Substitutions in a minibinder against small ribosomal subunit protein uS7

The target is small ribosomal subunit protein uS7, with the sequence: MTRKGDYEKRKPVEPDSKFKSTQVQRFINRVMRNGKKSTAQRIVYSSFDLVKEKTKQEPIEIFKKAIRNVTPLVKVKARRIGGSTYQVPIEVGQFEGESLGSRWLINAAKSRSGKSFSEKLASELSDAFNGQGTAVKKKEDTHKMAEANKAFAHYRY

The starting binder has the sequence: GIEEAIAELEEAEAIAERYLSDTLEDLADGDDDDDDDNNIANIAITKRQLRAIRRALRRLRRQ

The predicted pose of the binder on its target:
Amino acid sequence: MTRKGDYEKRKPVEPDSKFKSTQVQRFINRVMRNGKKSTAQRIVYSSFDLVKEKTKQEPIEIFKKAIRNVTPLVKVKARRIGGSTYQVPIEVGQFEGESLGSRWLINAAKSRSGKSFSEKLASELSDAFNGQGTAVKKKEDTHKMAEANKAFAHYRY
Amino acid sequence: GIEEAIAELEEAEAIAERYLSDTLEDLADGDDDDDDDNNIANIAITKRQLRAIRRALRRLRRQ
Repeated sequence: MTRKGDYEKRKPVEPDSKFKSTQVQRFINRVMRNGKKSTAQRIVYSSFDLVKEKTKQEPIEIFKKAIRNVTPLVKVKARRIGGSTYQVPIEVGQFEGESLGSRWLINAAKSRSGKSFSEKLASELSDAFNGQGTAVKKKEDTHKMAEANKAFAHYRY
Repeated sequence: GIEEAIAELEEAEAIAERYLSDTLEDLADGDDDDDDDNNIANIAITKRQLRAIRRALRRLRRQ
């Protein structure tokens, strides 16, 4: 009998059907809710169509840059050393970083108002491509927290 | 001088407050069970950092 974690590590993701990109397929999988993969696929492809209409650029290239812009390279991790717990900066691997950045994009899109999720996602992707938006801000805050951690020692917490 | 120290502490406060809000949001999502313990610990540490920053700001603003 297979456990949940065992399945997630055993098979690479197949590329998506339209752009032949494992990165796009991973994003579709992260958008997916309740096992509804075809619904997530339609949302992502519709958002790409909207991004193309607005930017006049290939959506796969917009998406790749948006992902780079939201992908953290460092974060803080709590470490127990002796009897004390400290925040330490750690490097974030590519897979974990893209997972975090993708989640931030999706959540940022959800918090936008007044439109279909495809339209909200297109807006957030376009903003992230330009180095703007809530998801990019969250990546920047993660980096600032990691960088600022040494400075916090001066204020003895 | 004093104005610069206040500005640095206000920036540190903003960074820590936003990090705290972000980390609470990530904990509520529950997508990564291993990170839940790390998130809980970081929340506690960051709250402590915020208290220290706010104390320092009160001192500097009163001179």

All structures and outcomes here are computed rather than measured, with each effect judged by comparing predicted interfaces.

1. The first mutant carries arginine in place of Tyr19, methionine in place of Asp26 and glutamine in place of Asp35. Its predicted affinity is lower than that of the starting design, which stays as the current lead. In the original, Tyr19 of the binder's first helix rests against target Val76 and Met145, while Asp26 and Asp35 form salt bridges with target Lys138 and Lys75. The mutant cannot be placed with confidence, so its contacts are unknown, but putting a charge at a nonpolar site and removing two acids are both plausible costs.

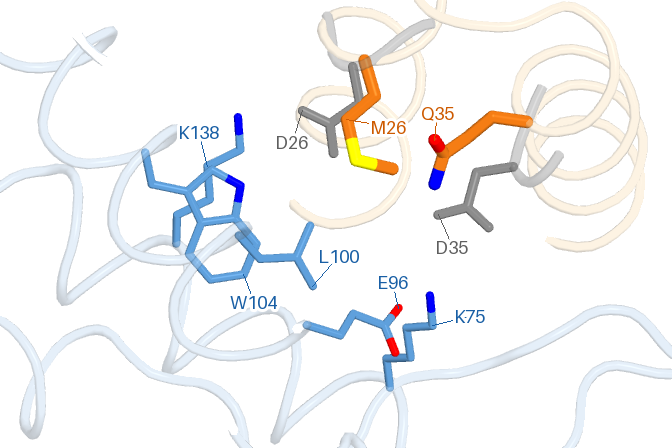
Glutamine and methionine in place of Asp35 and Asp26, laid onto the earlier pose near target Lys75, Glu96, Trp104 and Lys138, with old side chains gray, new ones orange and target residues blue. Dashes in these pictures mark polar contacts in a single prediction; the description keeps to bonds found in a majority of the models.

2. Asparagine in place of Asp32, with alanine in place of Leu60, gives a better predicted binder, which becomes the current lead. Neither position, in the loop and second helix respectively, touches the target steadily before or after, and binder Ala12 loses its contact with target Phe152. The contacts do not explain the gain.

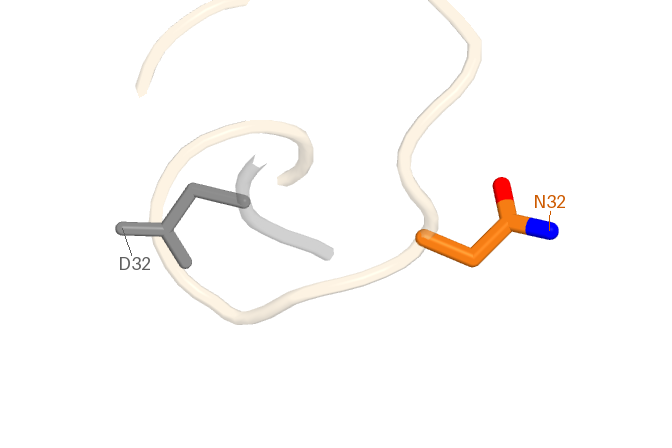
Asparagine in place of Asp32, with the old binder laid onto the new pose and no target residue close enough to draw.

3. Leucine in place of Asn38 is expected to reduce affinity sharply and is not kept. Asn38, in the second helix, lies against target Lys77 and hydrogen-bonds to the backbone of Val76 and Ala78, along a strand. Leucine is similar in size but has no polar group to offer that backbone, which probably accounts for the loss, although the mutant's own pose is uncertain.

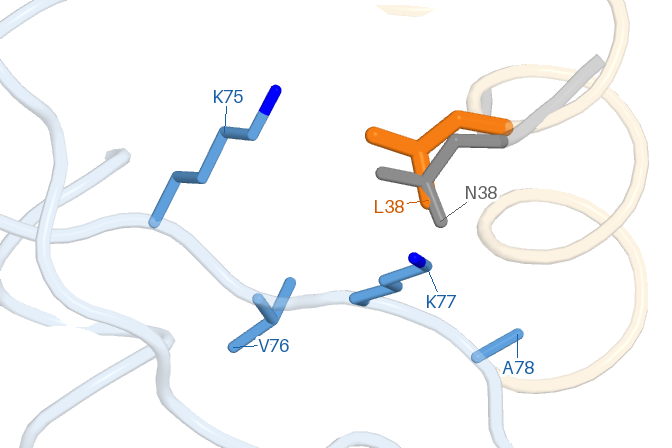
Leucine in place of Asn38, beside target Lys75, Val76, Lys77 and Ala78.

4. With asparagine in place of Asp22, predicted affinity is much higher, and this mutant becomes the current lead. Asp22, in the first helix, touches target Lys138 but also sits against the like charge of target Asp141. The neutral amide keeps the lysine contact and hydrogen-bonds to Asp141. Relief of repulsion may contribute, though it need not explain the whole gain, which comes despite the loss of a salt bridge between binder Asp33 and target Arg103.

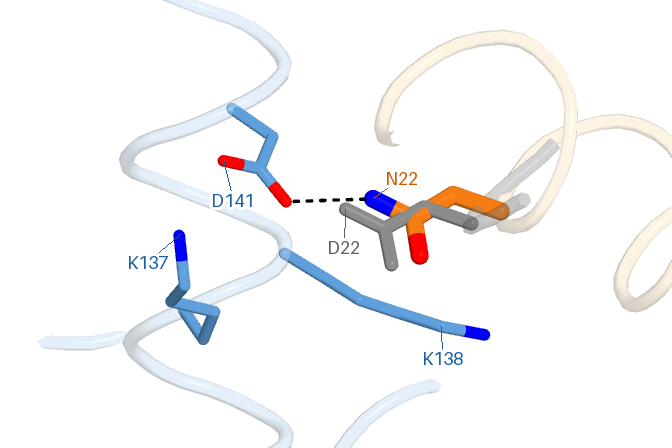
Asparagine in place of Asp22, near target Lys137, Lys138 and Asp141.

5. Asparagine in place of Asp29 and aspartate in place of Asn42 together make a poorer predicted binder, and both are dropped. Position 29 goes from hydrogen bonding with target Asn107 to simply touching it. Asn42 bonds to target Gln87 and the Val76 backbone, whereas aspartate keeps only a backbone-mediated bond with Gln87. Binder Asn38 also loses contact with target Lys77 and Ala78. A carboxylate cannot donate hydrogen bonds as an amide does, so a loosened hold on the strand is a reasonable, though unisolated, cause.

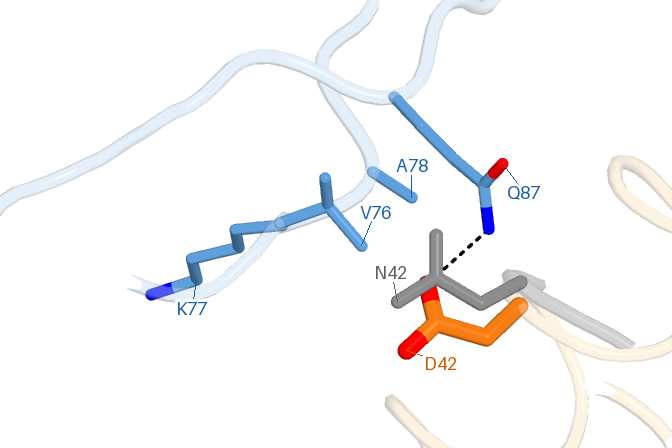
Aspartate in place of Asn42, near target Val76, Lys77, Ala78 and Gln87.

6. Phenylalanine in place of Tyr19, alanine in place of Asp29 and glutamate in place of Asp35 are jointly expected to enhance affinity, and all pass into the current lead. Phe19 keeps the ring against target Val76 and Met145 without the hydroxyl. Ala29 only grazes target Asn107, whose hydrogen bond passes from position 29 to binder Asp31. Asp35 has no steady partner in the preceding lead, but the longer glutamate reaches target Lys75 for a salt bridge, despite the nearby acid of target Glu96. The credit cannot be divided among the three.

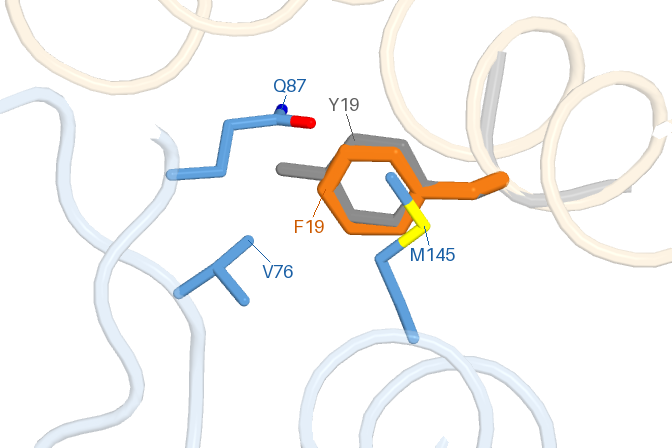
Phenylalanine in place of Tyr19, near target Val76, Gln87 and Met145.

7. Predicted affinity is lower with lysine in place of Glu35, so the glutamate stays. The charge reversal swaps partners: lysine pairs with target Glu96 and touches Leu100, but now faces the like charge of Lys75. Binder Asp31 also loses its bonds to target Arg103 and Asn107, and binder Ile45 its contact with target Ala78. The new salt bridge apparently does not repay these losses.

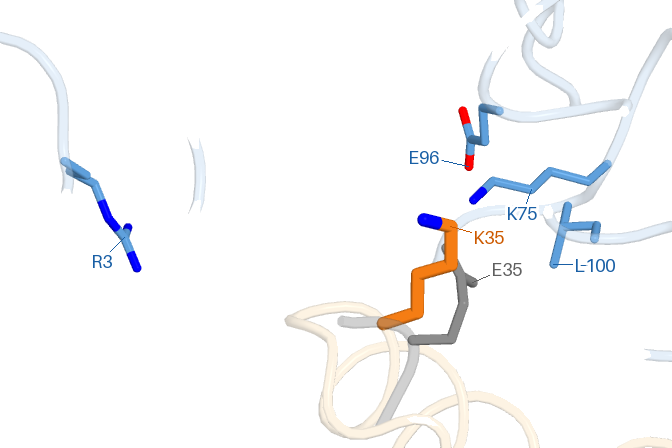
Lysine in place of Glu35, among target Arg3, Lys75, Glu96 and Leu100.

8. Threonine in place of Asp34 leaves predicted affinity essentially unchanged and is not adopted. The aspartate, in the second helix, has no steady target contact, while threonine touches and hydrogen-bonds to Tyr7, near the target's amino terminus. An added contact is evidently not always an advantage.

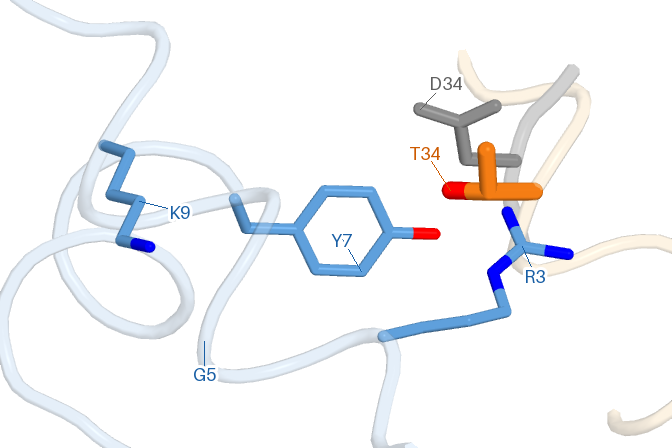
Threonine in place of Asp34, near target Arg3, Gly5, Tyr7 and Lys9.

9. A mutant with leucine in place of Asn22, methionine in place of Ala29 and tyrosine in place of Asn32 is a far poorer predicted binder and is set aside. Leu22 lies against target Lys137 and Lys138 but cannot hydrogen-bond to Asp141. Met29 touches target Asn107 and Ser111, while Tyr32 gives up the contact that Asn32 by now makes with target Arg103. Binder Glu25 and Asp26 both lose their salt bridges to Lys138, and Asp26 its bond to target Trp104. New contacts, including a hydrogen bond from binder Thr23 to Lys138, seem inadequate replacements.

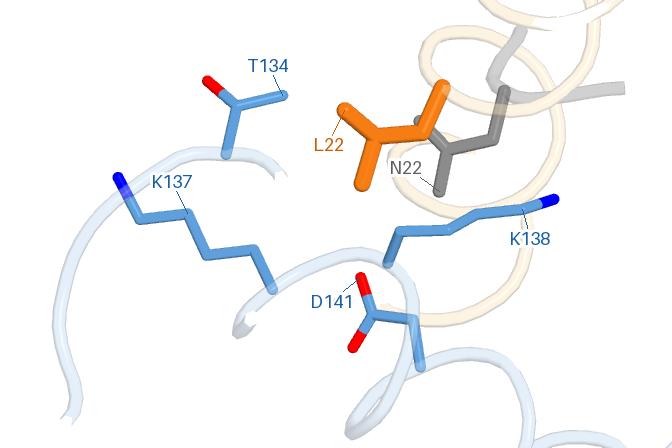
Leucine in place of Asn22, near target Thr134, Lys137, Lys138 and Asp141.

10. Phenylalanine in place of Ile15, with serine in place of Asp34, is expected to reduce affinity, and the current lead stands. Like isoleucine, the ring at this first-helix position meets target Lys144 and Met145, and it also reaches Asp141. However, binder Phe19 loses contact with target Val76, suggesting that the extra bulk disturbs its neighbor. Position 34 has no steady contact in either form.

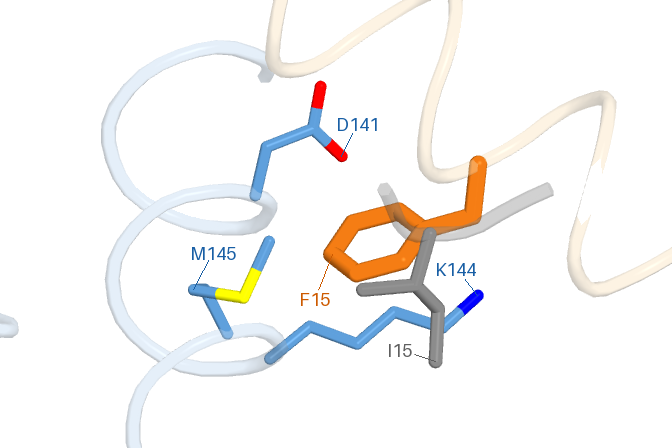
Phenylalanine in place of Ile15, against target Asp141, Lys144 and Met145.

11. With glutamate in place of Ile15, valine in place of Asp34 and histidine in place of Asn42, predicted affinity is much lower, and none is retained. No reliable pose emerges. The substitutions put a charge where isoleucine covers target Met145, and a larger ring where asparagine bonds to target Val76 and Gln87. Either could be costly, and valine cannot be cleared of blame.

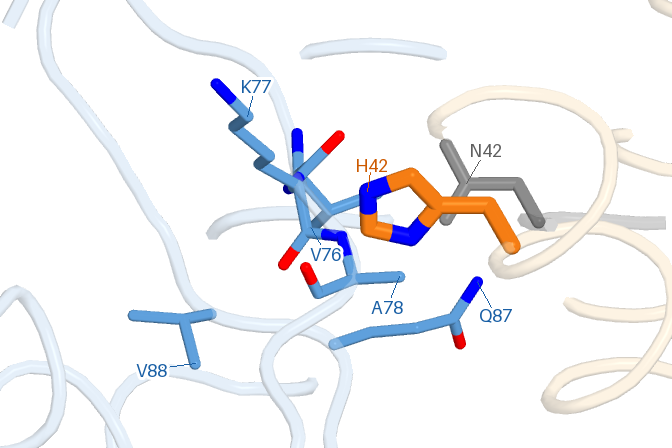
Histidine in place of Asn42, laid onto the earlier pose near target Val76, Lys77, Ala78 and Gln87.

12. Isoleucine in place of Phe19 and threonine in place of Gln49 yield a much poorer predicted binder, which is discarded. In the current lead, Phe19 spans target Val76 and Met145, and Gln49 of the second helix hydrogen-bonds to target Gln87. The shorter, branched replacements may fail to reach these partners, but the mutant's placement is too uncertain to tell.

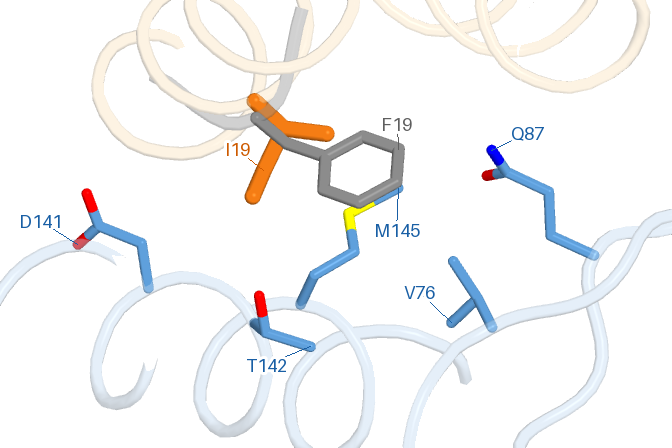
Isoleucine in place of Phe19, near target Val76, Gln87, Thr142 and Met145.

13. Asparagine in place of Ala16, with valine in place of Asn22, lowers predicted affinity and is not carried forward. Asn16 makes fuller contact with target Met145 than alanine does. Val22 behaves like the earlier leucine, touching target Lys137 and Lys138 without bonding to Asp141. Again binder Glu25 and Asp26 lose Lys138, and Asp26 loses target Trp104, although it finds a salt bridge with target Arg103. The recurrence suggests that a nonpolar residue at position 22 unsettles the surrounding polar network.

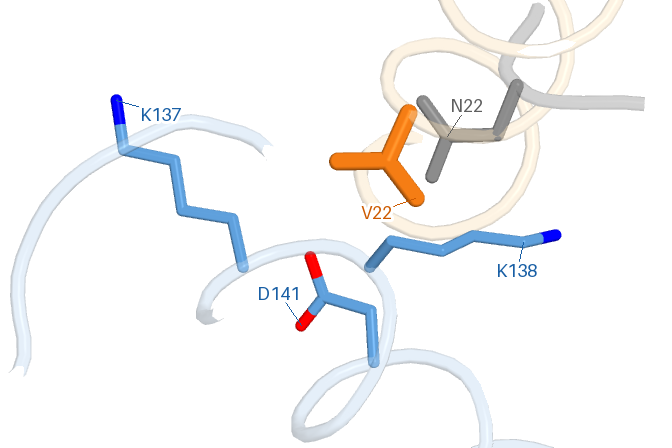
Valine in place of Asn22, near target Lys137, Lys138 and Asp141.

14. Valine in place of Glu25 and aspartate in place of Asn32 are together expected to reduce affinity greatly, so the current lead is unchanged. Valine forfeits the salt bridge to target Lys138 and scarcely reaches it. Asp32, despite its complementary charge, only brushes target Arg103, and binder Asp31 loses its backbone-mediated bond with that arginine. Weakening at both sites may contribute.

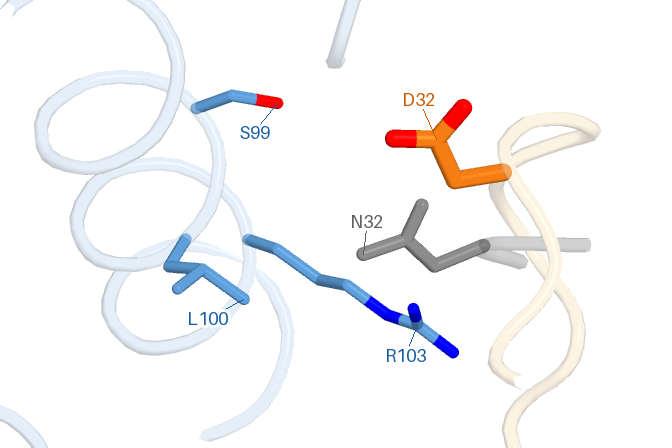
Aspartate in place of Asn32, near target Ser99, Leu100 and Arg103.

15. Aspartate in place of Asn22, with leucine in place of Ile45, gives about the same predicted affinity, and neither is adopted. Asp22 again faces the like charge of target Asp141. Leu45 covers target Ala78, Thr85 and Gln87 as isoleucine does, while binder Gln49 loses its bond to Gln87. Given the large gain in mutant 4, the neutral result is surprising. Leucine may compensate, or position 22 may matter less in this background; the contacts do not decide.

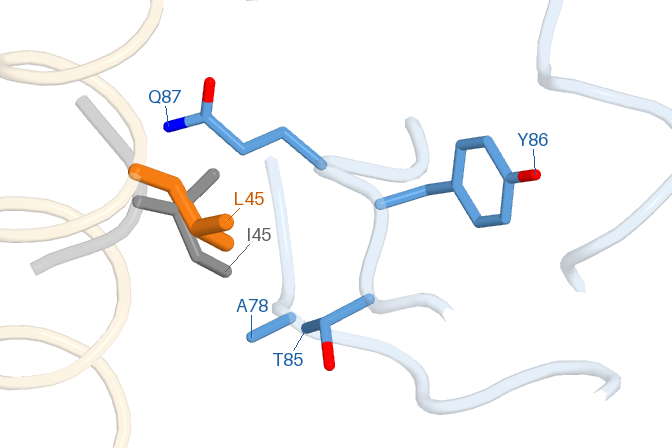
Leucine in place of Ile45, against target Ala78, Thr85, Tyr86 and Gln87.

16. Predicted affinity is far lower with aspartate in place of Glu35, tryptophan in place of Asn38 and leucine in place of Asn42, and the mutant is rejected. The shorter acid loses the salt bridge to target Lys75. Trp38 lies against target Lys75 and Lys77, and Leu42 against Val76, Lys77 and Ala78, but the asparagines' hydrogen bonds to the Val76 backbone and Gln87 are gone. Nonpolar contact appears a poor substitute for hydrogen bonding along this strand.

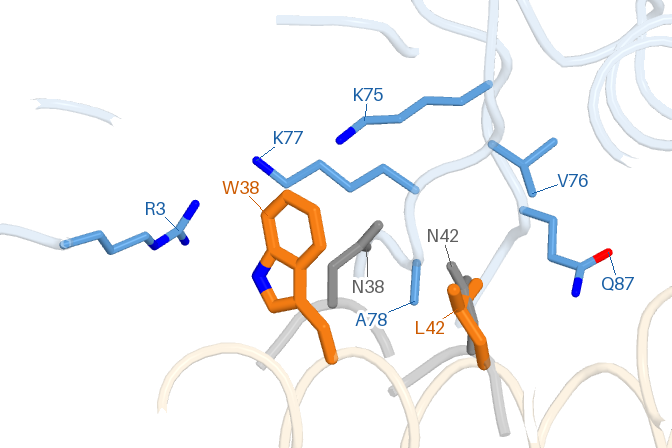
Tryptophan and leucine in place of Asn38 and Asn42, near target Lys75, Val76, Lys77, Ala78 and Gln87.

The best design overall is mutant 6, a far better predicted binder than the start, with a confidently modelled interface. It carries Phe19, Asn22, Ala29, Asn32, Glu35 and Ala60, and its sequence is: GIEEAIAELEEAEAIAERFLSNTLEDLAAGDNDDEDDNNIANIAITKRQLRAIRRALRRARRQ

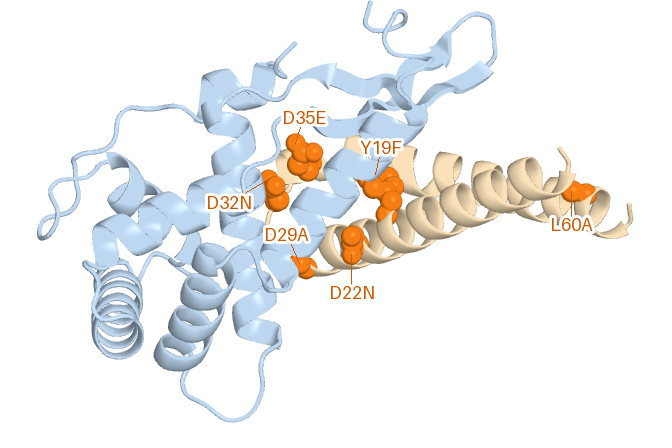
The whole final complex, with the target pale blue, the binder pale orange and side chains that differ from the start shown as orange spheres.

The predictions favor a binder that combines compact nonpolar contacts with well-placed polar groups. In the first helix, they favor isoleucine at position 15 against target Lys144 and Met145, and an aromatic ring at 19 across target Val76 and Met145. Target Asp141 is served by binder Arg18 and a neutral amide at 22, though the amide's advantage over aspartate may depend on context. Acids at 25 and 26 hold target Lys138, and loop residues Asp31 and Asn32 meet target Arg103, with Asp31 also bonding to Asn107.

In the second helix, the predictions favor glutamate at 35 to reach target Lys75, and asparagines at 38 and 42 to bond with the target's strand backbone. An aliphatic side chain at 45 covers target Ala78 and Thr85, while binder Asn42, Thr46 and Gln49 hydrogen-bond to target Gln87.

The clearest things to avoid, each tested alone, are leucine at 38 and lysine at 35. Combined mutants also argue against nonpolar residues at 22 or 25, replacing Asn42, bulk or charge at 15, and giving up the ring at 19.